# Shaping a nanobody against a SmpA / OmlA family protein

The target is a SmpA / OmlA family protein from Planococcaceae.

Target sequence: MKRILQTVLLSFLLVGCSDVYSKSDSSPILDKEFIEANAKIGQTKDEVEEIFGTEYFAGKGEFETNEVWVYDKVNDDFEYEKSIQRVPFDAIREGNVDYQLYINFVEDEAFMYLYIYRGEDGELWQYQVNPDGTTQDKKM

Starting nanobody, numbered sequentially rather than by an antibody scheme: QLQLVESGGGLVQAGGSLRLSCTASGSFYGMGWFRQGPGKEREFVAYIIWATGRTYYADSVKGRFTISRDNAKNTLYLQMNSLKSEDTAVYYCAAKDLDDPLKLVWGKGTRVTVSS

Predicted starting complex, target first:
Amino acid sequence: MKRILQTVLLSFLLVGCSDVYSKSDSSPILDKEFIEANAKIGQTKDEVEEIFGTEYFAGKGEFETNEVWVYDKVNDDFEYEKSIQRVPFDAIREGNVDYQLYINFVEDEAFMYLYIYRGEDGELWQYQVNPDGTTQDKKM
Amino acid sequence: QLQLVESGGGLVQAGGSLRLSCTASGSFYGMGWFRQGPGKEREFVAYIIWATGRTYYADSVKGRFTISRDNAKNTLYLQMNSLKSEDTAVYYCAAKDLDDPLKLVWGKGTRVTVSS
Repeated sequence: MKRILQTVLLSFLLVGCSDVYSKSDSSPILDKEFIEANAKIGQTKDEVEEIFGTEYFAGKGEFETNEVWVYDKVNDDFEYEKSIQRVPFDAIREGNVDYQLYINFVEDEAFMYLYIYRGEDGELWQYQVNPDGTTQDKKM
Repeated sequence: QLQLVESGGGLVQAGGSLRLSCTASGSFYGMGWFRQGPGKEREFVAYIIWATGRTYYADSVKGRFTISRDNAKNTLYLQMNSLKSEDTAVYYCAAKDLDDPLKLVWGKGTRVTVSS
């Protein structure tokens, strides 16, 4: 959560400065705690964009109505081949990419989340929200 | 590790019916059917999300094919009715591996031939 719960009013008032602060240069920080709090089965594409932002790449999943969105955080001017089927393990391990978040949609509903990150133990981990709403977090 | 075994393919006359089965051993969260006809690319046929039971069909098979599951047997079915010559293909079972969710695991396929 963003701004603290009690201060939602403050956050909006600060954004209410007359300057065009919403100039497409802001994205939420998608750390593990944010994902755990916000990744929910059944969210629409509009809701996902509102929560996680619009800076993702996308591809066709395994069936006609399955679309996969991938959010990443790439540091400096690092480049890697973007693919919904390939995790840049070394880049995440080395800190060139902070994470990848995969969101699977069926039609307009999120039915699975996969978040790949570097844990505090220095190892790669995946946090997963399954279609039945259960979660698992495991070292890769 | 996830393994899939298809069965039920065969020779059938146009207008007939056939039922395919696919038994899974391992952990998965969705299963589906794909097919590859002679000289064609592999195409989606039908899919089911295992936990919710939601089903999806390619337009070419809607109303003729029915995907279903038997949770107790970890078995996926495809009931194919009103078969046409263009349904001739090798049919593949595929499953989304729950332990490696970016990985799609494939069976070896079962051949369906629809004769006119």

Every structure and effect on binding here is a prediction model's presumably reasonable guess, and none has been measured.

## The target's hydrophobic patches and their edges

Binder Y56 rests on target F63 and V106, binder D99 makes a backbone hydrogen bond with target K138, and binder L102 lies against target V87, Y102 and L114. How would you describe the impact of Y56S, D99N and L102E together?

Prediction: Negative, most likely. No reliable binding pose emerges, and the starting design remains the parent. Putting a charge on a hydrophobic patch may be costly, but the blame cannot be assigned to one mutation.

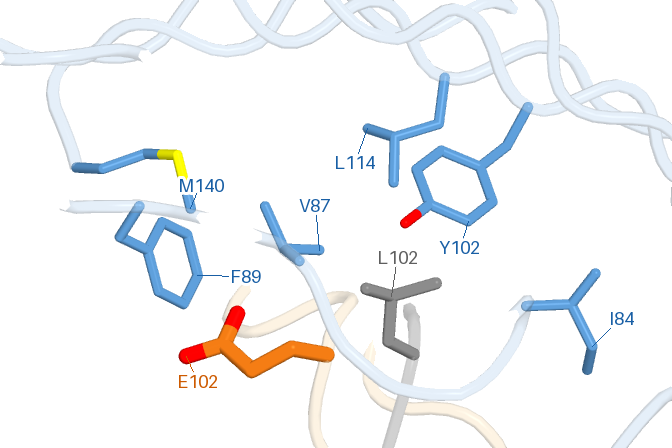
L102E near target V87, Y102 and L114, with the old side chain gray, the new one orange and target residues blue. Each close-up shows one of several predicted models, with close polar atoms joined by dashes; the text follows the consensus of the predictions, so the two can differ.

Binder Y47 leans on target F63. What does Y47I do to recognition of the target?

Prediction: Recognition improves greatly. Isoleucine still meets target F63, but the nanobody shifts: its Y29, F34 and W50 gain target N130, F63 and D132, respectively, while some other contacts lapse. The benefit may come from this reseating more than from isoleucine itself. This variant becomes the parent.

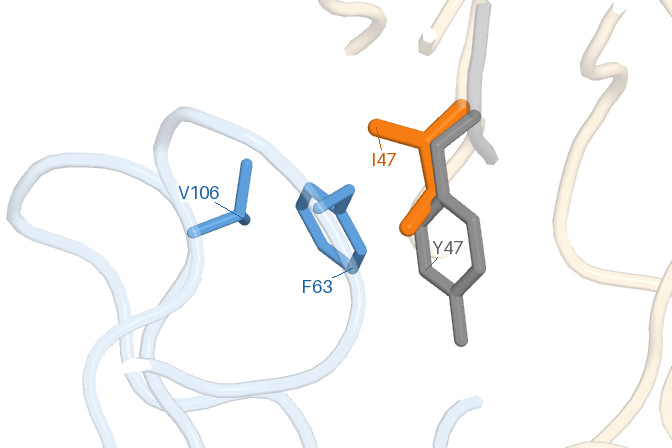
Y47I beside target F63 and V106, with the old binder laid onto the new pose.

In this parent, binder M31 touches target F111 and P131. Would ordering M31I give us a better binder?

Prediction: No, a worse one is expected. Isoleucine finds no lasting contact, the pose moves, and binder Y29 and W50 lose their new partners. A shorter, branched side chain may lack methionine's reach. We keep M31.

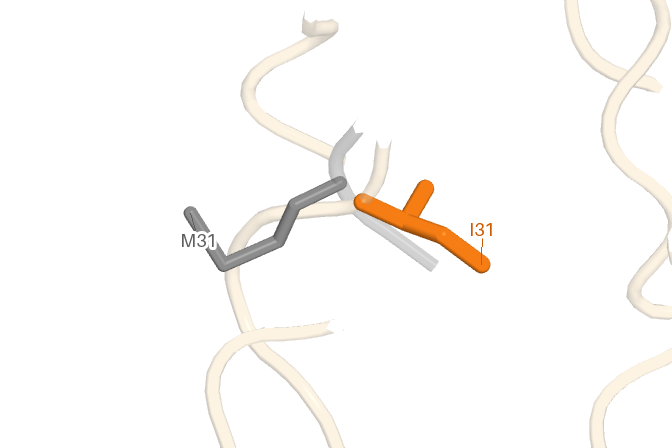
M31I, with the old binder laid onto the new pose and no target residue close enough to draw.

Binder L104 sits against target E62. What impact would you expect from L104R?

Prediction: Strongly negative, most likely. The nanobody can no longer be placed with confidence, so no contacts explain the loss. Arginine could in principle pair with glutamate, but leucine's compact packing may matter more. L104 stays.

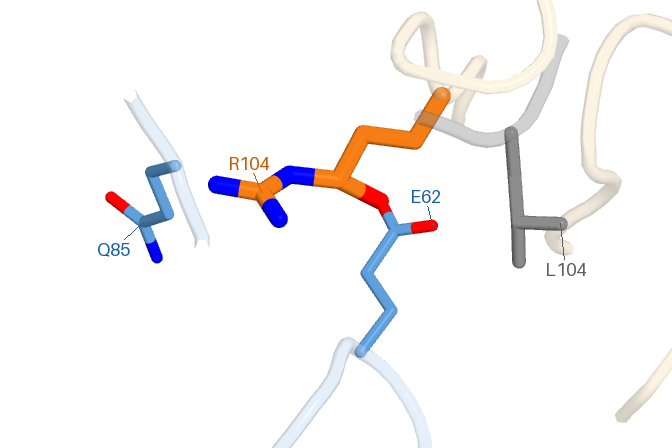
L104R near target E62 and Q85.

Binder P101 nestles against target L114 and Q126. How does P101Y affect recognition?

Prediction: Recognition suffers badly. No convincing complex forms. Proline restrains the backbone and takes little room, so tyrosine may loosen the loop or crowd the target's strands. The parent keeps P101.

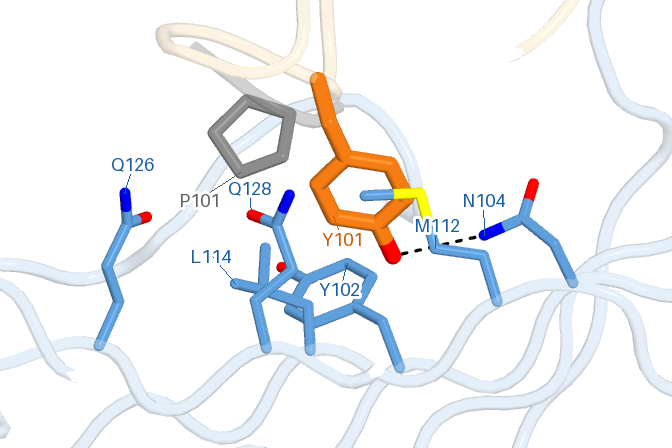
P101Y among target M112, L114, Q126 and Q128.

## Around target F111 and the neighbouring acidic residues

Binder I49 contacts target V106, E109 and F111. Would I49L be an upgrade?

Prediction: No, it is modelled as a worse binder. Leucine keeps target E109 and F111 but lets go of V106. Since the two side chains are the same size, the position of the branch probably matters. I49 remains.

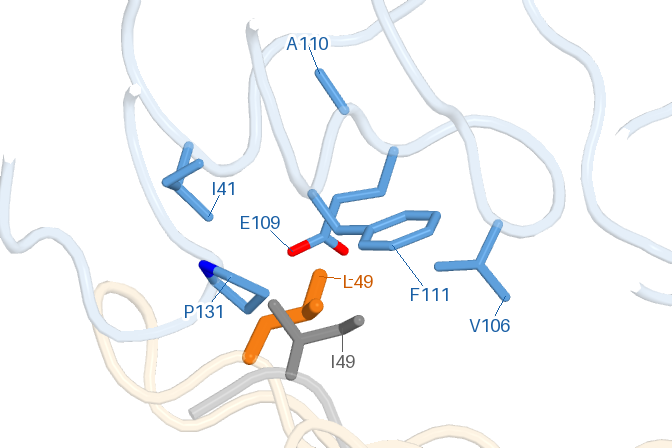
I49L with target V106, E109 and F111.

Binder G30 has no consistent contact with the target. How would you judge the impact of G30L?

Prediction: Strongly positive, most likely. Leucine reaches both F63 and F111 on the target, plausibly filling hydrophobic space that glycine leaves empty. As the pose adjusts, binder I49 regains target P131 and binder L98 forms a backbone hydrogen bond with target Q128, though binder Y29, W50 and A51 give up some contacts. We carry G30L forward.

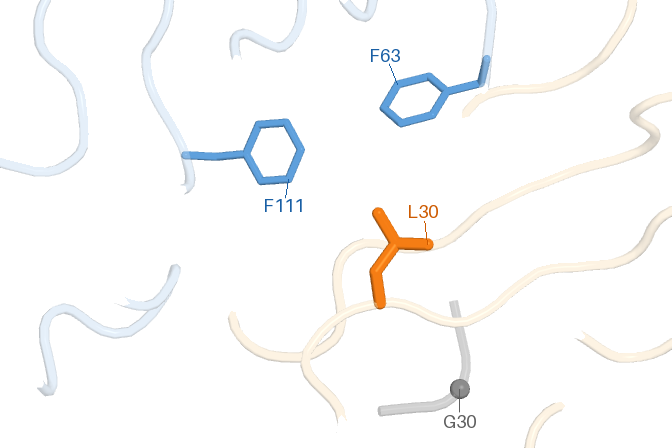
G30L beside target F63 and F111, with the old binder laid onto the new pose.

Binder R54 forms a salt bridge with target E109. What happens to recognition with R54H?

Prediction: It looks essentially the same. Histidine makes no persistent contact, which suggests that the bridge adds little, perhaps because water competes for both charges. The parent is unchanged.

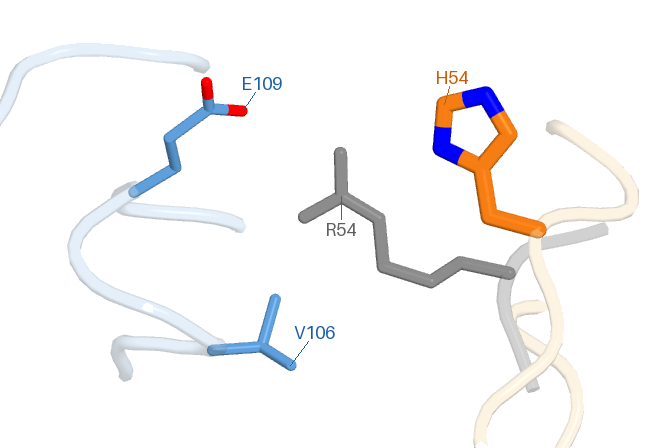
R54H near target V106 and E109.

Binder Y56 now only grazes target T65. Would ordering Y56K get us a better binder?

Prediction: No, a far worse one is expected. Yet lysine lies against target T65 and forms a salt bridge with target E107, so the contacts do not explain the drop. Stripping water from the charges may cost more than pairing them returns. Y56 stays.

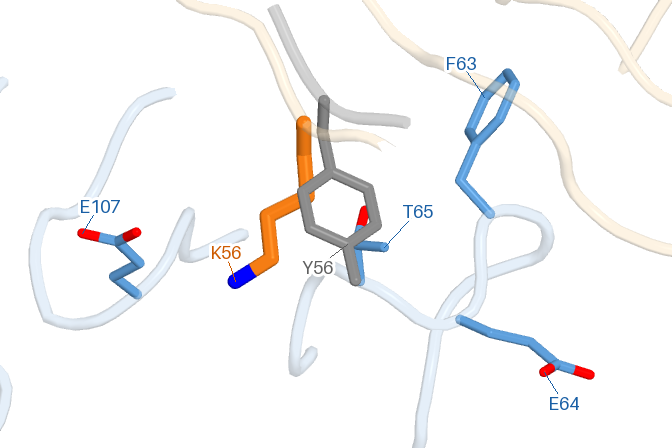
Y56K with target F63, E64, T65 and E107.

Binder Y29 covers target F111, M112 and P131, binder I49 meets target F111 and P131, and binder R54 pairs with target E109. What is the combined impact of Y29F, I49V and R54M?

Prediction: Very negative, most likely. Phenylalanine preserves tyrosine's contacts, but valine loses target F111 and methionine only brushes target E109. Thinner packing at binder position 49 is a plausible cause, although this variant does not isolate it. We keep none of these mutations.

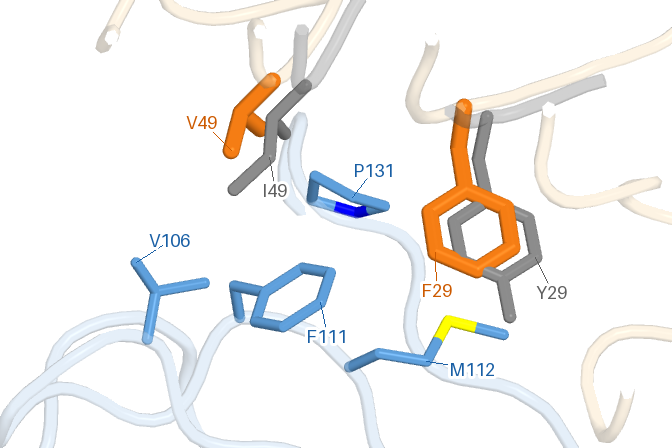
Y29F and I49V against target V106, F111, M112 and P131.

## Across the target's strands and flanking loops

Binder F28 has no regular partner on the target, binder I47 touches target F63, and binder L102 rests on target Y102 and L114. How do F28M, I47Y and L102F together change recognition?

Prediction: Recognition improves. Binder M28 still has no partner. The restored Y47 meets target F63 and V106 and hydrogen-bonds to target T65, while binder F102 spreads across target Q85, V87, Y102 and L114. Either ring could help, and tyrosine may suit position 47 better now that L30 is present, but the credit cannot be divided. This variant becomes the parent.

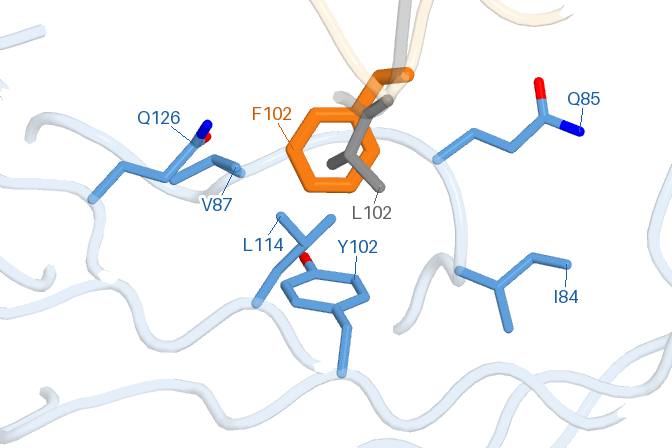
L102F among target Q85, V87, Y102 and L114.

Binder Y47 thus engages target F63, T65 and V106. Binder A51 sits on target P131 and D132, and binder R54 bridges to target E107 and E109. Would Y47P, A51G and R54T make a better binder?

Prediction: No, the computed result is worse. Proline retains only target F63, glycine skims its old partners, and threonine holds nothing steadily. Losing tyrosine's ring and hydrogen bond may contribute, as may proline's distortion of a strand. The parent stands.

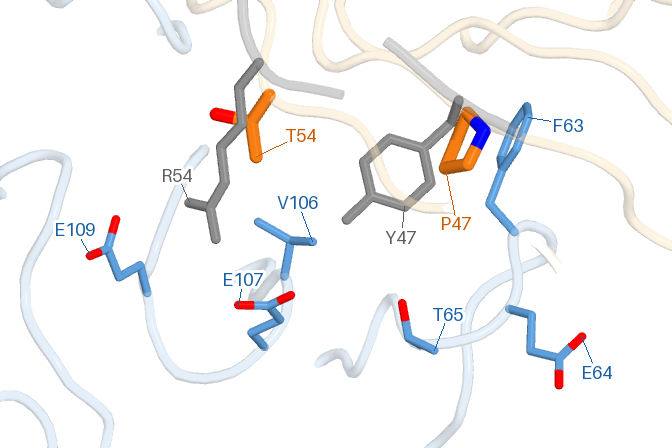
Y47P and R54T near target F63, T65, V106, E107 and E109.

And what is the impact of A51G alone, removing the methyl group from the residue that meets target P131 and D132?

Prediction: Negligible, most likely. Glycine keeps a faint touch on target D132, while binder T52 takes up target P131, perhaps compensating. This mutation alone probably does not explain the previous loss. We retain A51.

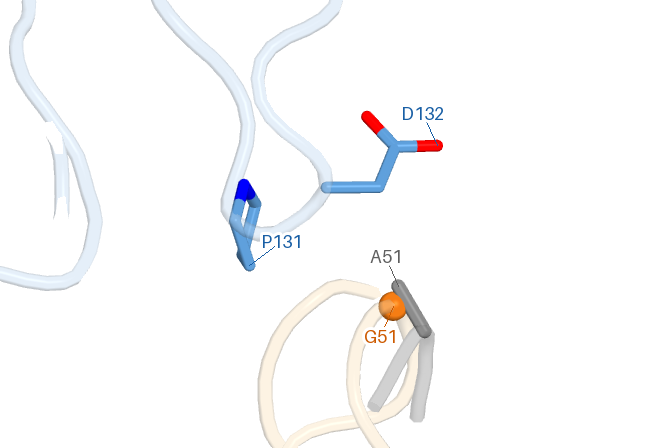
A51G beside target P131 and D132.

Binder Y56 now lies along target E64, T65 and E107. How does recognition respond to Y56R?

Prediction: It suffers. Arginine contacts target V106 and forms a salt bridge with target E107, but binder Y47 loses target V106 and binder F102 loses target Q85. Taken with lysine's result, this suggests that a neutral ring fits here better than a flexible positive charge. Y56 stays.

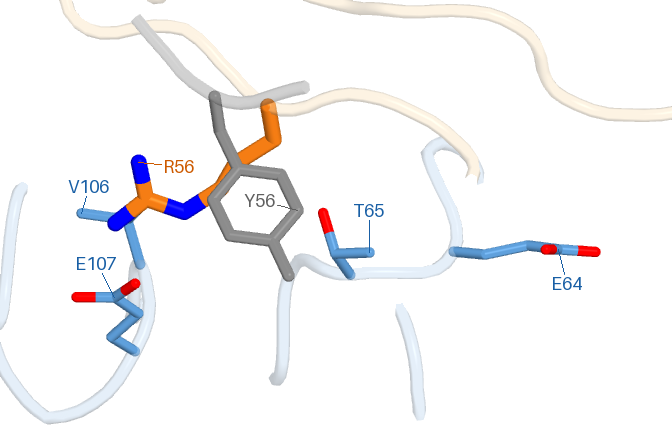
Y56R with target E64, T65, V106 and E107.

Binder Y29 still spans target F111, M112 and P131. Would we do better by ordering Y29M?

Prediction: No, weaker binding is expected. Methionine keeps target F111 and M112 but misses P131, and binder P101 loses target Q126. Aromatic rings often stack well on proline, which may give tyrosine its advantage. We keep Y29.

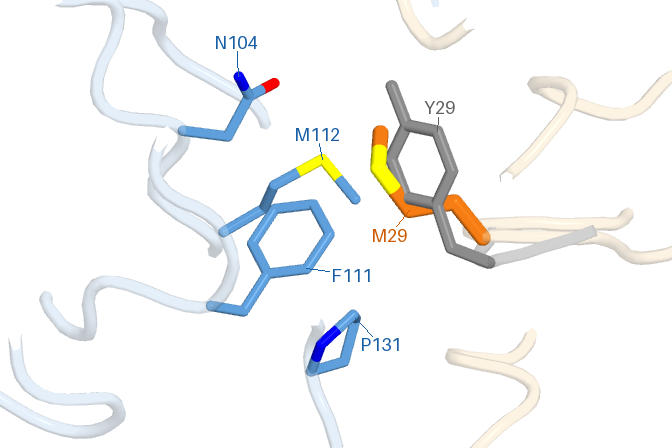
Y29M near target F111, M112 and P131.

Binder Y29 and A51 share target P131 among their partners, and binder L98 has its backbone hydrogen bond with target Q128. How would you describe the impact of Y29W, A51G and L98F?

Prediction: Sharply negative, most likely. Tryptophan gains target Q128 and N130 but leaves F111. Phenylalanine reaches target N130 and Q136 without the hydrogen bond, and glycine hardly meets target D132. Since A51G alone is tolerated, suspicion falls on one or both larger rings. The parent is unchanged.

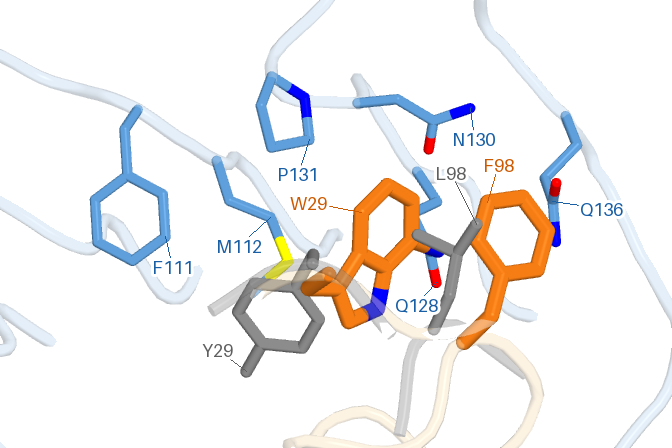
Y29W and L98F among target F111, Q128, N130, P131 and Q136.

With binder R54 paired to both target E107 and E109, what does R54H do to recognition in this parent?

Prediction: It looks much the same. Histidine replaces the salt bridges with a hydrogen bond to target E107, again suggesting that the charge is dispensable. The parent keeps R54.

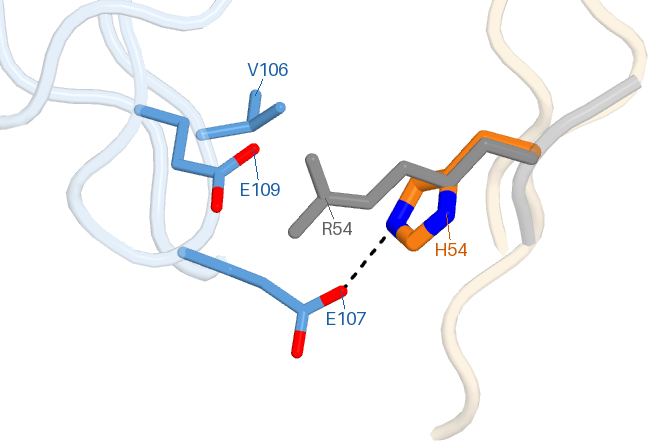
R54H beside target V106, E107 and E109.

## What this target wants from a binder

The best design carries F28M, G30L and L102F, with position 47 back at tyrosine. It is predicted to be far better than the starting nanobody, and its interface is modelled with confidence.

Final sequence: QLQLVESGGGLVQAGGSLRLSCTASGSMYLMGWFRQGPGKEREFVAYIIWATGRTYYADSVKGRFTISRDNAKNTLYLQMNSLKSEDTAVYYCAAKDLDDPFKLVWGKGTRVTVSS

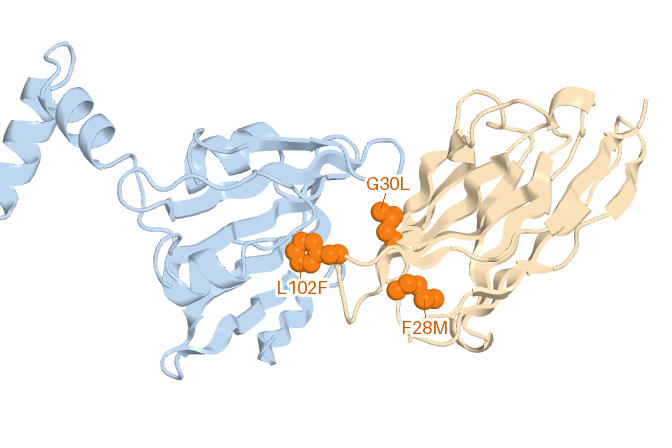
The final complex, with the target pale blue, the binder pale orange and side chains that differ from the start as orange spheres.

The predictions favor well-fitted hydrophobic cover for target F63 and F111, most clearly from leucine at binder position 30. Nearby, they favor binder Y29 and I49 against target F111 and P131, where even similar side chains fare worse. Binder position 47 can meet target F63 with isoleucine or tyrosine, apparently depending on its surroundings.

In the binder's long loop, the favored arrangement is a compact P101 on target L114, a hydrophobic residue such as F102 over target V87, Y102 and L114, and L104 beside target E62 and F63. Binder L98 and D99 add backbone hydrogen bonds, while A51 tolerates glycine and R54 tolerates histidine.

The predictions argue against tyrosine at binder position 101, isoleucine at 31, and enlarging 29 and 98 together. They also discourage adding positive charge simply because a target glutamate is close: at binder positions 56 and 104, neutral tyrosine and leucine are expected to bind better.